The target is a tail protein from an unclassified member of the Dolichocephalovirinae, and the binder is a 70-residue minibinder.

Target sequence: MASVIYDSFMQDLATAGLNMDTDTFKVALVTSAYVADKGLHDRFNDITGEVVGTGYTQSGQVSDGTLTLDTALHRLDITFGNVTWAGSTLTARGCVIYKVGATPALSPLVAYVDFGQNVSSTSAAFAVTFSSALRLQN
Starting binder: MTVDEPGVTLAVAESEDDTVVLVPNGDTLEMSRRQARRFLAWLRRRREEGDPEFGPVIDAMIEVLEEVLA

Structure prediction before any mutation:
């Protein structure tokens, strides 16, 4: 229900399993059937309850990462690109951000972001923007 | 050191029902397309005036509304 950073994200950063600048990331929509477990879920094959619906692209859409280092505030902001599903008929509770690997089992998870409620579309544009960055604050 | 989750703003615009749903940071605003266009105009003025506290949320709302009202 609440948004999480997956624990494996920390390890994958530390072991160079993720390059937030150059790797390809996707944003996938999930229903309320998905219950994020930040300790046990680590790859995209752990995701259950991915949205099924007209206009939804299976496994989500590409969302590029952009890094901004602010040495005055001592932080790194990682922002992700906007994604839109045109003409969609679906219901989503949240989204997951993950690195695209060779298979779902080789695709590291980054974060689950909860929308706070179910959001539905019927033959409508469903647009998502990241209004704040994934932030590493030192 | 802390790691914070990203936040999202999203919008859905129903073409047949004249309904726009805007979800800024988990809250829900439901309006007509006409109301959404007026709100978008207001948001654009707020962006031009500068808002140090809500600037990123204003930018996000503008982006999703422009996308769904296009």
């Amino acid at each position: 229900m609440a948004s999480v950073i997956y624990d494996s994200f920390m390890q994958d950063l530390a072991t160079a399993g993720l390059n937030m600048d150059t790797d390809t990331f996707k944003v996938a929509l999930v229903t309320s059937a998905y219950v994020a477990d930040k300790g046990l879920h680590d790859r995209f094959n752990d995701i259950t309850g991915e949205v099924v619906g007209t206009g939804y692209t299976q496994s989500g859409q590409v969302s590029d990462g952009t890094l901004t280092l602010d040495t005055a505030l001592h932080r790194l902001d990682i922002t992700f690109g906007n994604v839109t599903w045109a003409g969609s008929t679906l219901t989503a509770r949240g989204c997951v951000i993950y690195k695209v690997g060779a298979t779902p089992a080789l695709s590291p998870l980054v974060a689950y972001v909860d929308f706070g409620q179910n959001v539905s579309s019927t033959s409508a544009a469903f647009a998502v923007t990241f209004s704040s960055a994934l932030r590493l604050q030192n | 050191m802390t790691v914070d989750e990203p936040g999202v703003t999203l919008a859905v615009a129903e073409s047949e029902d004249d309904t726009v749903v805007l979800v800024p940071n988990g809250d829900t605003l439901e309006m007509s397309r006409r109301q959404a266009r007026r709100f978008l105009a207001w948001l654009r003025r707020r962006r031009e005036e500068g808002d140090p506290e809500f600037g990123p949320v204003i930018d996000a709302m503008i982006e999703v509304l422009e996308e769904v009202l296009a």

Every structure and every outcome described here comes from a computer model; nothing has been measured at the bench.

What's the likely effect of Pro6Val on the starting binder, our first incumbent? Likely a large loss in predicted binding. Pro6 sits in the loop between the binder's first two strands, against the target's Val113, Phe130 and Leu134. With valine there, the model no longer settles on a docked arrangement. Both side chains are greasy, so lost hydrophobicity can't be the reason; proline's rigidity may matter in this loop. The incumbent stays.

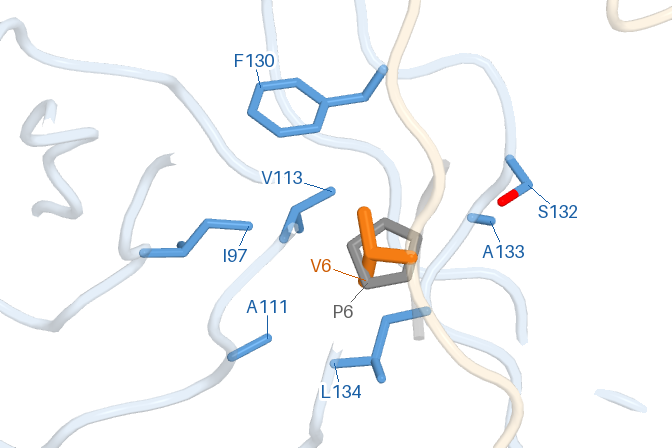
Close-up of Pro6Val, with the old side chain in gray, the new one in orange and target residues, including Val113, Phe130 and Leu134, in blue. These views use one predicted model apiece and draw its polar contacts as dashes; only those that persist from model to model count as bonds in the text.

Is Ala11Arg something I'd regret ordering, binding-wise? Probably; predicted binding gets much worse. Ala11 lies mid-strand in the binder's second strand, where its backbone pairs with the backbone of the target's Ala127. The arginine version yields no docked pose the model trusts. A long, charged side chain is probably too much for a spot that holds only a methyl group. The edit is dropped.

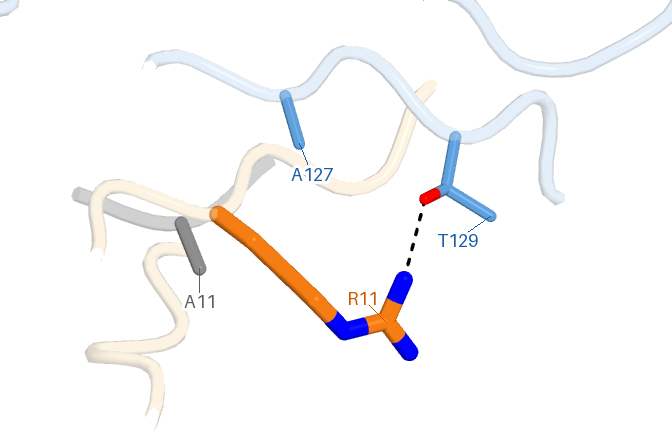
Close-up of Ala11Arg, with the target's Ala127 and Thr129.

Does Met1Asn render the binder less effective at binding the target? Yes, much less effective, by the model's estimate. Met1, at the binder's loose front end, only grazes the target's Gln137 and Asn138, so such a large drop is surprising. With asparagine the docked pose becomes unreliable, and the few old contacts don't explain why. The incumbent is unchanged.

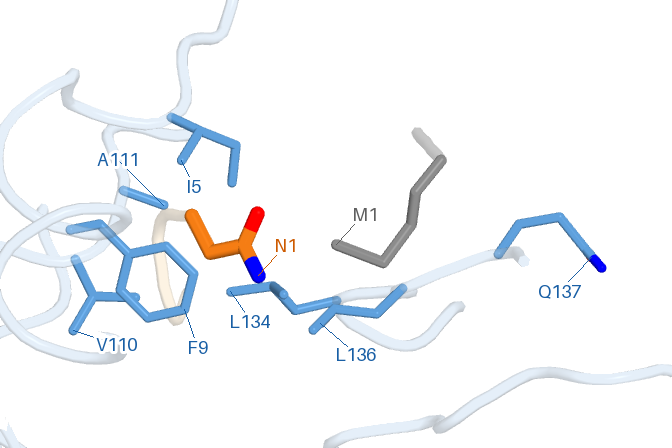
Close-up of Met1Asn, the variant laid onto the earlier design's pose, near the target's Leu136 and Gln137.

Give me a call on Glu5Asp: keep, cut, or indifferent? Cut; predicted binding worsens by a wide margin. Glu5 is in the same loop as Pro6 and rests against the target's Ser3, Val4 and Ile5. Aspartate carries the same charge on a shorter side chain, yet the model loses confidence in the docking. Reduced reach is a reasonable suspect.

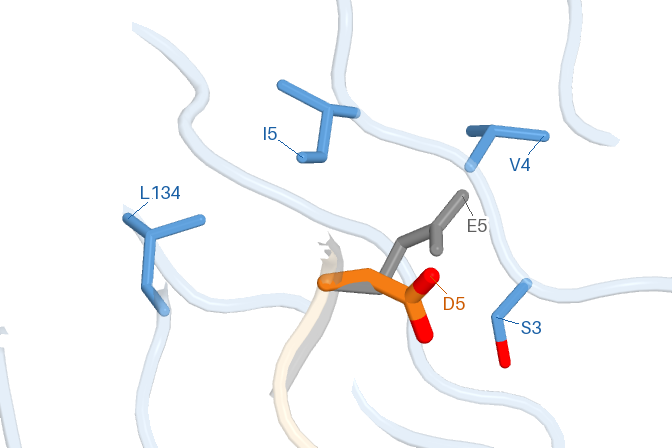
Close-up of Glu5Asp, with the target's Ser3, Val4 and Ile5.

Does Val3Leu strengthen how the binder holds onto the target? Yes, the model expects stronger binding. Position 3 is in the binder's first strand, where valine touches only the target's Ile5. Leucine keeps that contact and adds Phe9, Met10 and Leu136, probably because the larger greasy side chain covers more of a greasy patch. Elsewhere, the binder's Met1 now meets Leu136, Pro6 meets Ala111, and Ser15 hydrogen-bonds to the backbone of Ser123. Val3Leu is carried forward in the new incumbent.

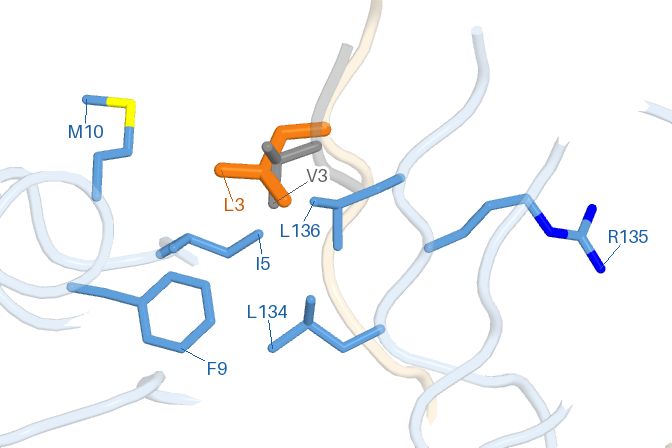
Close-up of Val3Leu, with the target's Ile5, Phe9, Met10 and Leu136.

With Leu3 in place, what's the likely effect of trying Glu5Asp again? Likely a loss in binding, though the predicted drop is plain rather than large this time. Now there is a pose to read: Asp5 keeps its contact with the target's Ile5 but gives up Ser3 and Val4, and the neighbouring Pro6 loses Ala111. That fits the idea that the shorter acid doesn't reach far enough. Glu5 remains.

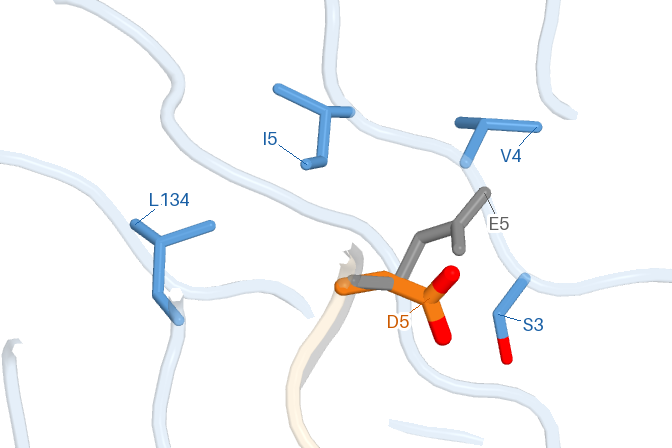
Close-up of Glu5Asp on the Leu3 background, with the target's Ser3, Val4 and Ile5.

Is Val64Gln something I'd regret ordering? Probably; binding is predicted to get much worse. Val64 is on the binder's second helix, facing the target's Ala127, Val128 and Thr129. Glutamine leaves the model without a dependable pose. Putting a polar side chain into a largely greasy contact is a likely cost. The incumbent holds.

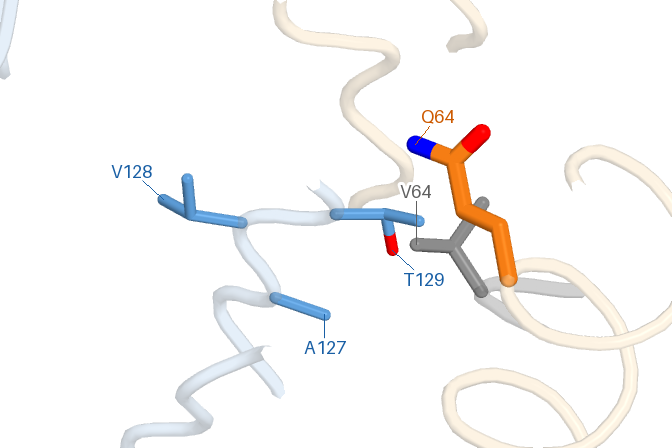
Close-up of Val64Gln, with the target's Ala127, Val128 and Thr129.

Does Thr9Ile render the binder less effective? Yes, less effective in the model's ranking. Thr9, in the binder's second strand, pairs backbone to backbone with the target's Thr129 and also hydrogen-bonds to Ser131. Isoleucine keeps the pairing but can only pack against Ser131, since its side chain has no hydrogen-bonding group. Nearby, the binder's Asn25 loses its own hydrogen bond to Ser131, and Pro6 and Leu10 each lose a contact, while Val23 gains one with Val119. The edit isn't kept.

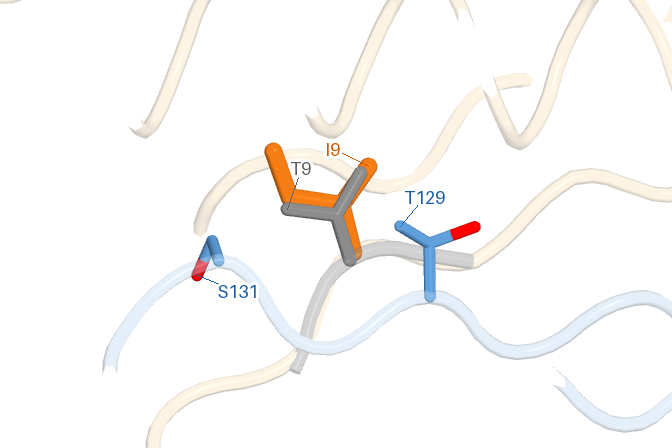
Close-up of Thr9Ile, with the target's Thr129 and Ser131.

Give me a call on Asn25Leu: keep, cut, or indifferent? Cut; the predicted loss is large. Asn25 sits in a binder loop and hydrogen-bonds to the target's Ser131. A leucine side chain can't make that bond, which may be part of the trouble, and no trustworthy docked pose comes back. Asn25 stays in the incumbent.

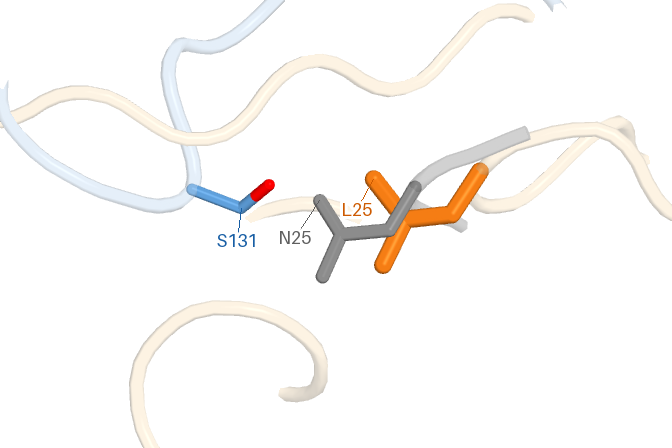
Close-up of Asn25Leu, the variant laid onto the earlier design's pose, with the target's Ser131.

Does Ala11Tyr strengthen how the binder holds onto the target? No, binding is predicted to get much weaker. This is the strand position where arginine was tried, still paired through its backbone with the target's Ala127. Tyrosine is large but uncharged, and the docking again becomes unreliable. Size is the feature the two replacements share, so crowding is the simpler inference.

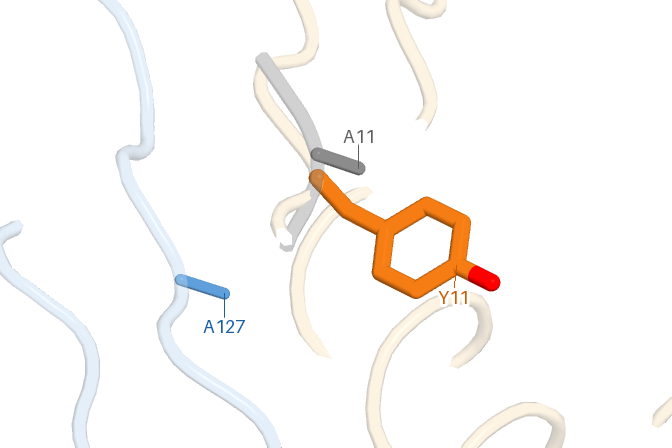
Close-up of Ala11Tyr, with the target's Ala127.

What's the likely effect of Val64Ile, a gentler change than glutamine? Likely a loss in binding, and a large one by prediction. Isoleucine still touches the target's Ala127, Val128 and Thr129. The losses fall elsewhere: the binder's Thr9 and Asn25 both drop their hydrogen bonds to Ser131, and Glu67 leaves Ala127. Isoleucine is just as greasy but slightly bigger, so the helix may have no room to spare here. Val64 stays.

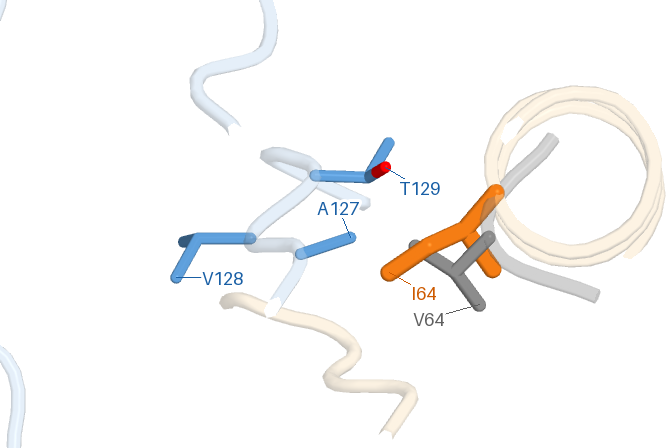
Close-up of Val64Ile, with the target's Ala127, Val128 and Thr129.

Is Ser15Asp something I'd regret ordering? No, the model expects it to improve binding. Ser15 is in the loop after the binder's second strand, and its side chain hydrogen-bonds to the backbone of the target's Ser123. Aspartate has no steady contact with the target, and the helix residue Val68 also loses Ala125. On contacts alone this should look like a step back, so they don't explain the gain. Ser15Asp joins Val3Leu in the new incumbent.

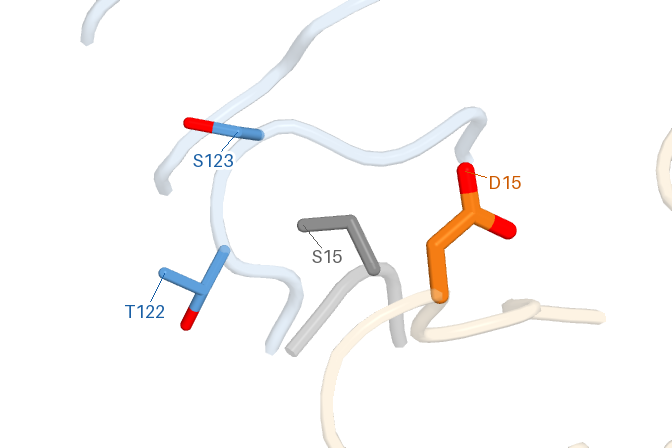
Close-up of Ser15Asp, with the target's Thr122 and Ser123.

Does Glu63Arg render the binder less effective at binding the target? No; it is predicted to be about equally effective. Glu63, on the binder's second helix, hydrogen-bonds to the target's Asn82 and Thr129. Arginine keeps the bond to Thr129 and packs against Asn82 instead, while the binder's Glu67 picks up a hydrogen bond to Thr84. One polar side chain seems to stand in for another here, despite the reversed charge. With no clear gain, the incumbent keeps Glu63.

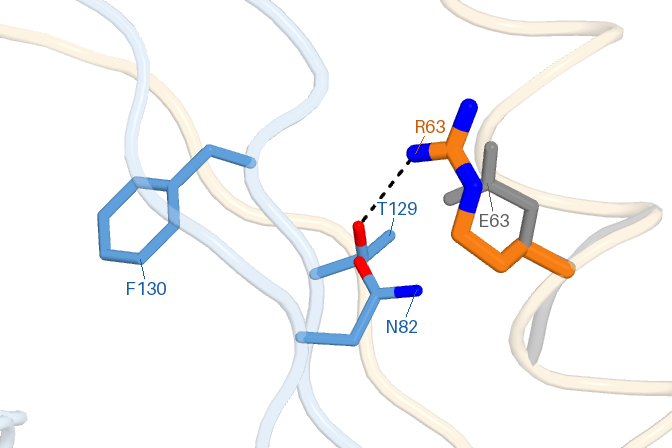
Close-up of Glu63Arg, with the target's Asn82, Thr129 and Phe130.

Give me a call on Asp4Lys: keep, cut, or indifferent? Cut; predicted binding worsens. Asp4 is in the binder's first strand, paired backbone to backbone with the target's Arg135, and lysine preserves that pairing. However, the binder's Met1 loses Leu136 and Leu3 loses Phe9, with only an Ala60 contact to Thr129 gained. Placing a positive charge near the target's positive Arg135 may be unfavorable.

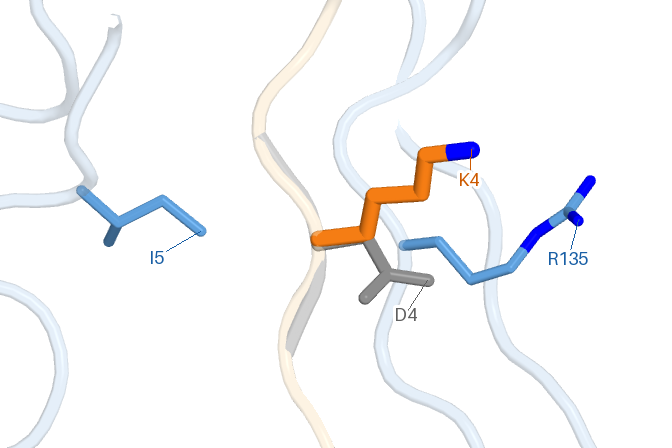
Close-up of Asp4Lys, with the target's Ile5 and Arg135.

Does Asp4Glu, which keeps the negative charge, strengthen the hold? No, binding is again predicted to get weaker. The backbone pairing with the target's Arg135 survives, glutamate packs on that same residue, and the binder's Val68 regains Ala125. Nothing listed is lost, so the contacts don't account for the drop. Negative charge alone evidently isn't enough here, and Asp4 stays.

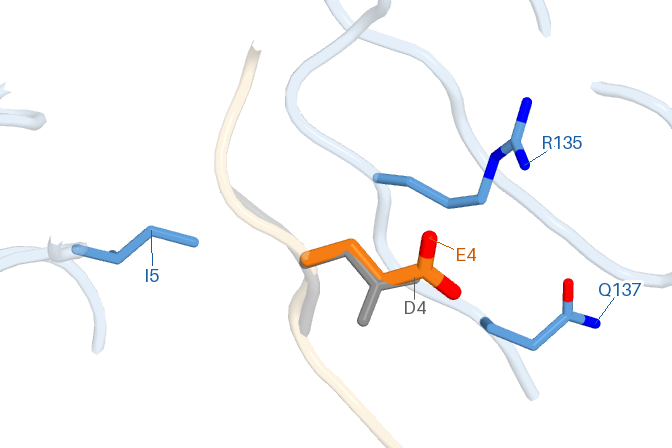
Close-up of Asp4Glu, with the target's Ile5, Arg135 and Gln137.

What's the likely effect of Pro6Val now that the incumbent has Leu3 and Asp15? Likely a large loss in binding once more, according to the model. Pro6 now touches the target's Ala111 as well as Val113, Phe130 and Leu134, and valine again leaves no reliable pose. The changed background doesn't rescue the edit, which fits a local need for proline's stiffness.

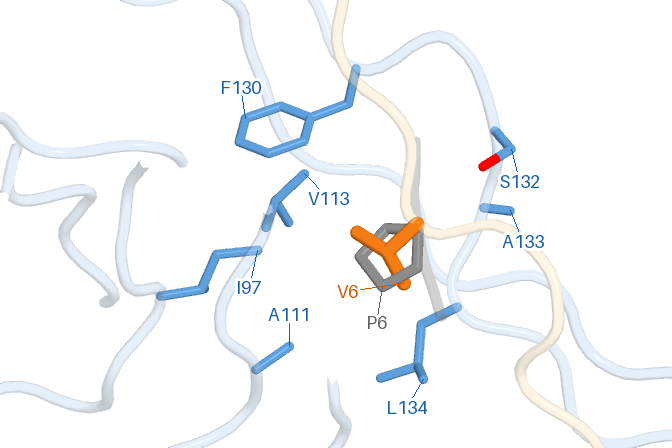
Close-up of Pro6Val on the later background, with the target's Ala111, Val113, Phe130 and Leu134.

Is Gly7Arg something I'd regret ordering? No, binding is predicted to improve. Gly7 opens the binder's second strand, and its backbone hydrogen-bonds with the target's Ser131 and Ser132. Arginine keeps all of that and packs its side chain on Ser132. Glycine has no side chain to offer, so the added contact is a plausible source of the gain. Gly7Arg is carried forward with Val3Leu and Ser15Asp.

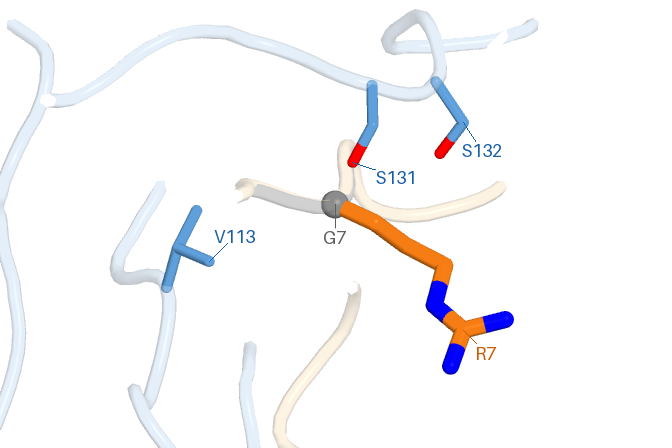
Close-up of Gly7Arg, with the target's Val113, Ser131 and Ser132.

Does Glu5Leu render the binder less effective? Yes, much less effective by prediction. Leucine still touches the target's Ser3, Val4 and Ile5, but the neighbouring Pro6 loses Ala111 and Phe130. Leucine is closer to glutamate in size than aspartate is, but it has no charge. Taken with the aspartate results, this suggests that both length and charge matter at position 5.

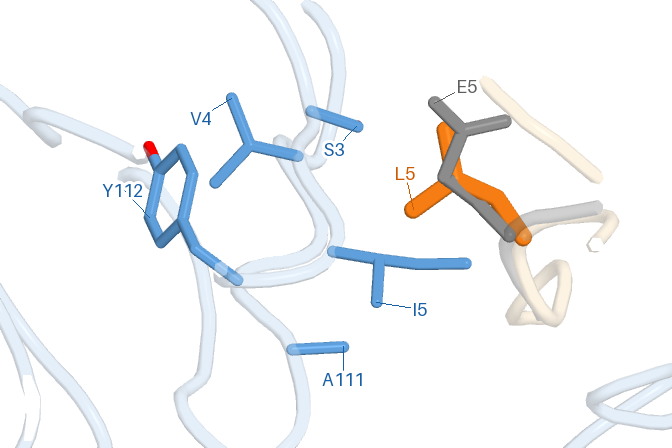
Close-up of Glu5Leu, with the target's Ser3, Val4, Ile5 and Ala111.

Give me a call on Glu63Arg, retried with Arg7 present: keep, cut, or indifferent? Cut; this time predicted binding worsens by a lot. Arg63 now only grazes the target's Asn82, Thr129 and Phe130 where Glu63 made hydrogen bonds, and the binder's Glu5 loses Val4. Ala13 gains a backbone pairing with Ala125, which doesn't make up for it. The same step looked neutral before Gly7Arg, so its effect seems to depend on the background. The incumbent stands.

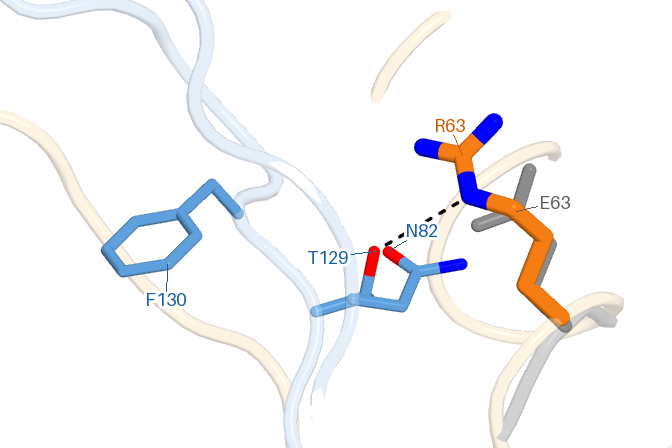
Close-up of Glu63Arg on the Arg7 background, with the target's Asn82, Thr129 and Phe130.

The final design is therefore the start plus Val3Leu/Gly7Arg/Ser15Asp, and it is predicted to bind far better than the start.

Final binder: MTLDEPRVTLAVAEDEDDTVVLVPNGDTLEMSRRQARRFLAWLRRRREEGDPEFGPVIDAMIEVLEEVLA

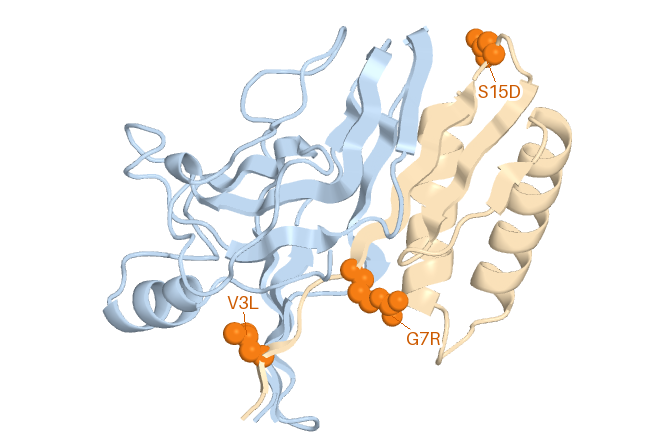
The whole final complex, with the target in pale blue, the binder in pale orange and the side chains that differ from the start as orange spheres.

What does this target want from a binder? The predictions favor strands that pair with the target's edge through their backbones, at binder positions 2, 4, 7, 9 and 11. Side chains there must suit their surroundings: Ala11 should stay small, Thr9 should keep its hydrogen-bonding group, and Asp4 tolerates neither lysine nor glutamate. Position 7 gains from arginine.

Around that pairing, the greasy contacts look selective. Position 3 favors leucine, which reaches the target's Phe9, Met10 and Leu136. Pro6 should stay proline, and Val64 should stay valine, since both a polar and a slightly larger replacement lose. Glu5 appears to need its length and its charge together, and Asn25 its hydrogen bond to Ser131.

Some lessons are less certain. Met1 is worth keeping and Asp15 helps, though the contacts explain neither. Glu63 is the safer choice, because arginine there goes from neutral to harmful once Arg7 is present. The main things to avoid are bulk at position 11, polarity at position 64, and the assumption that a chemically similar swap is harmless.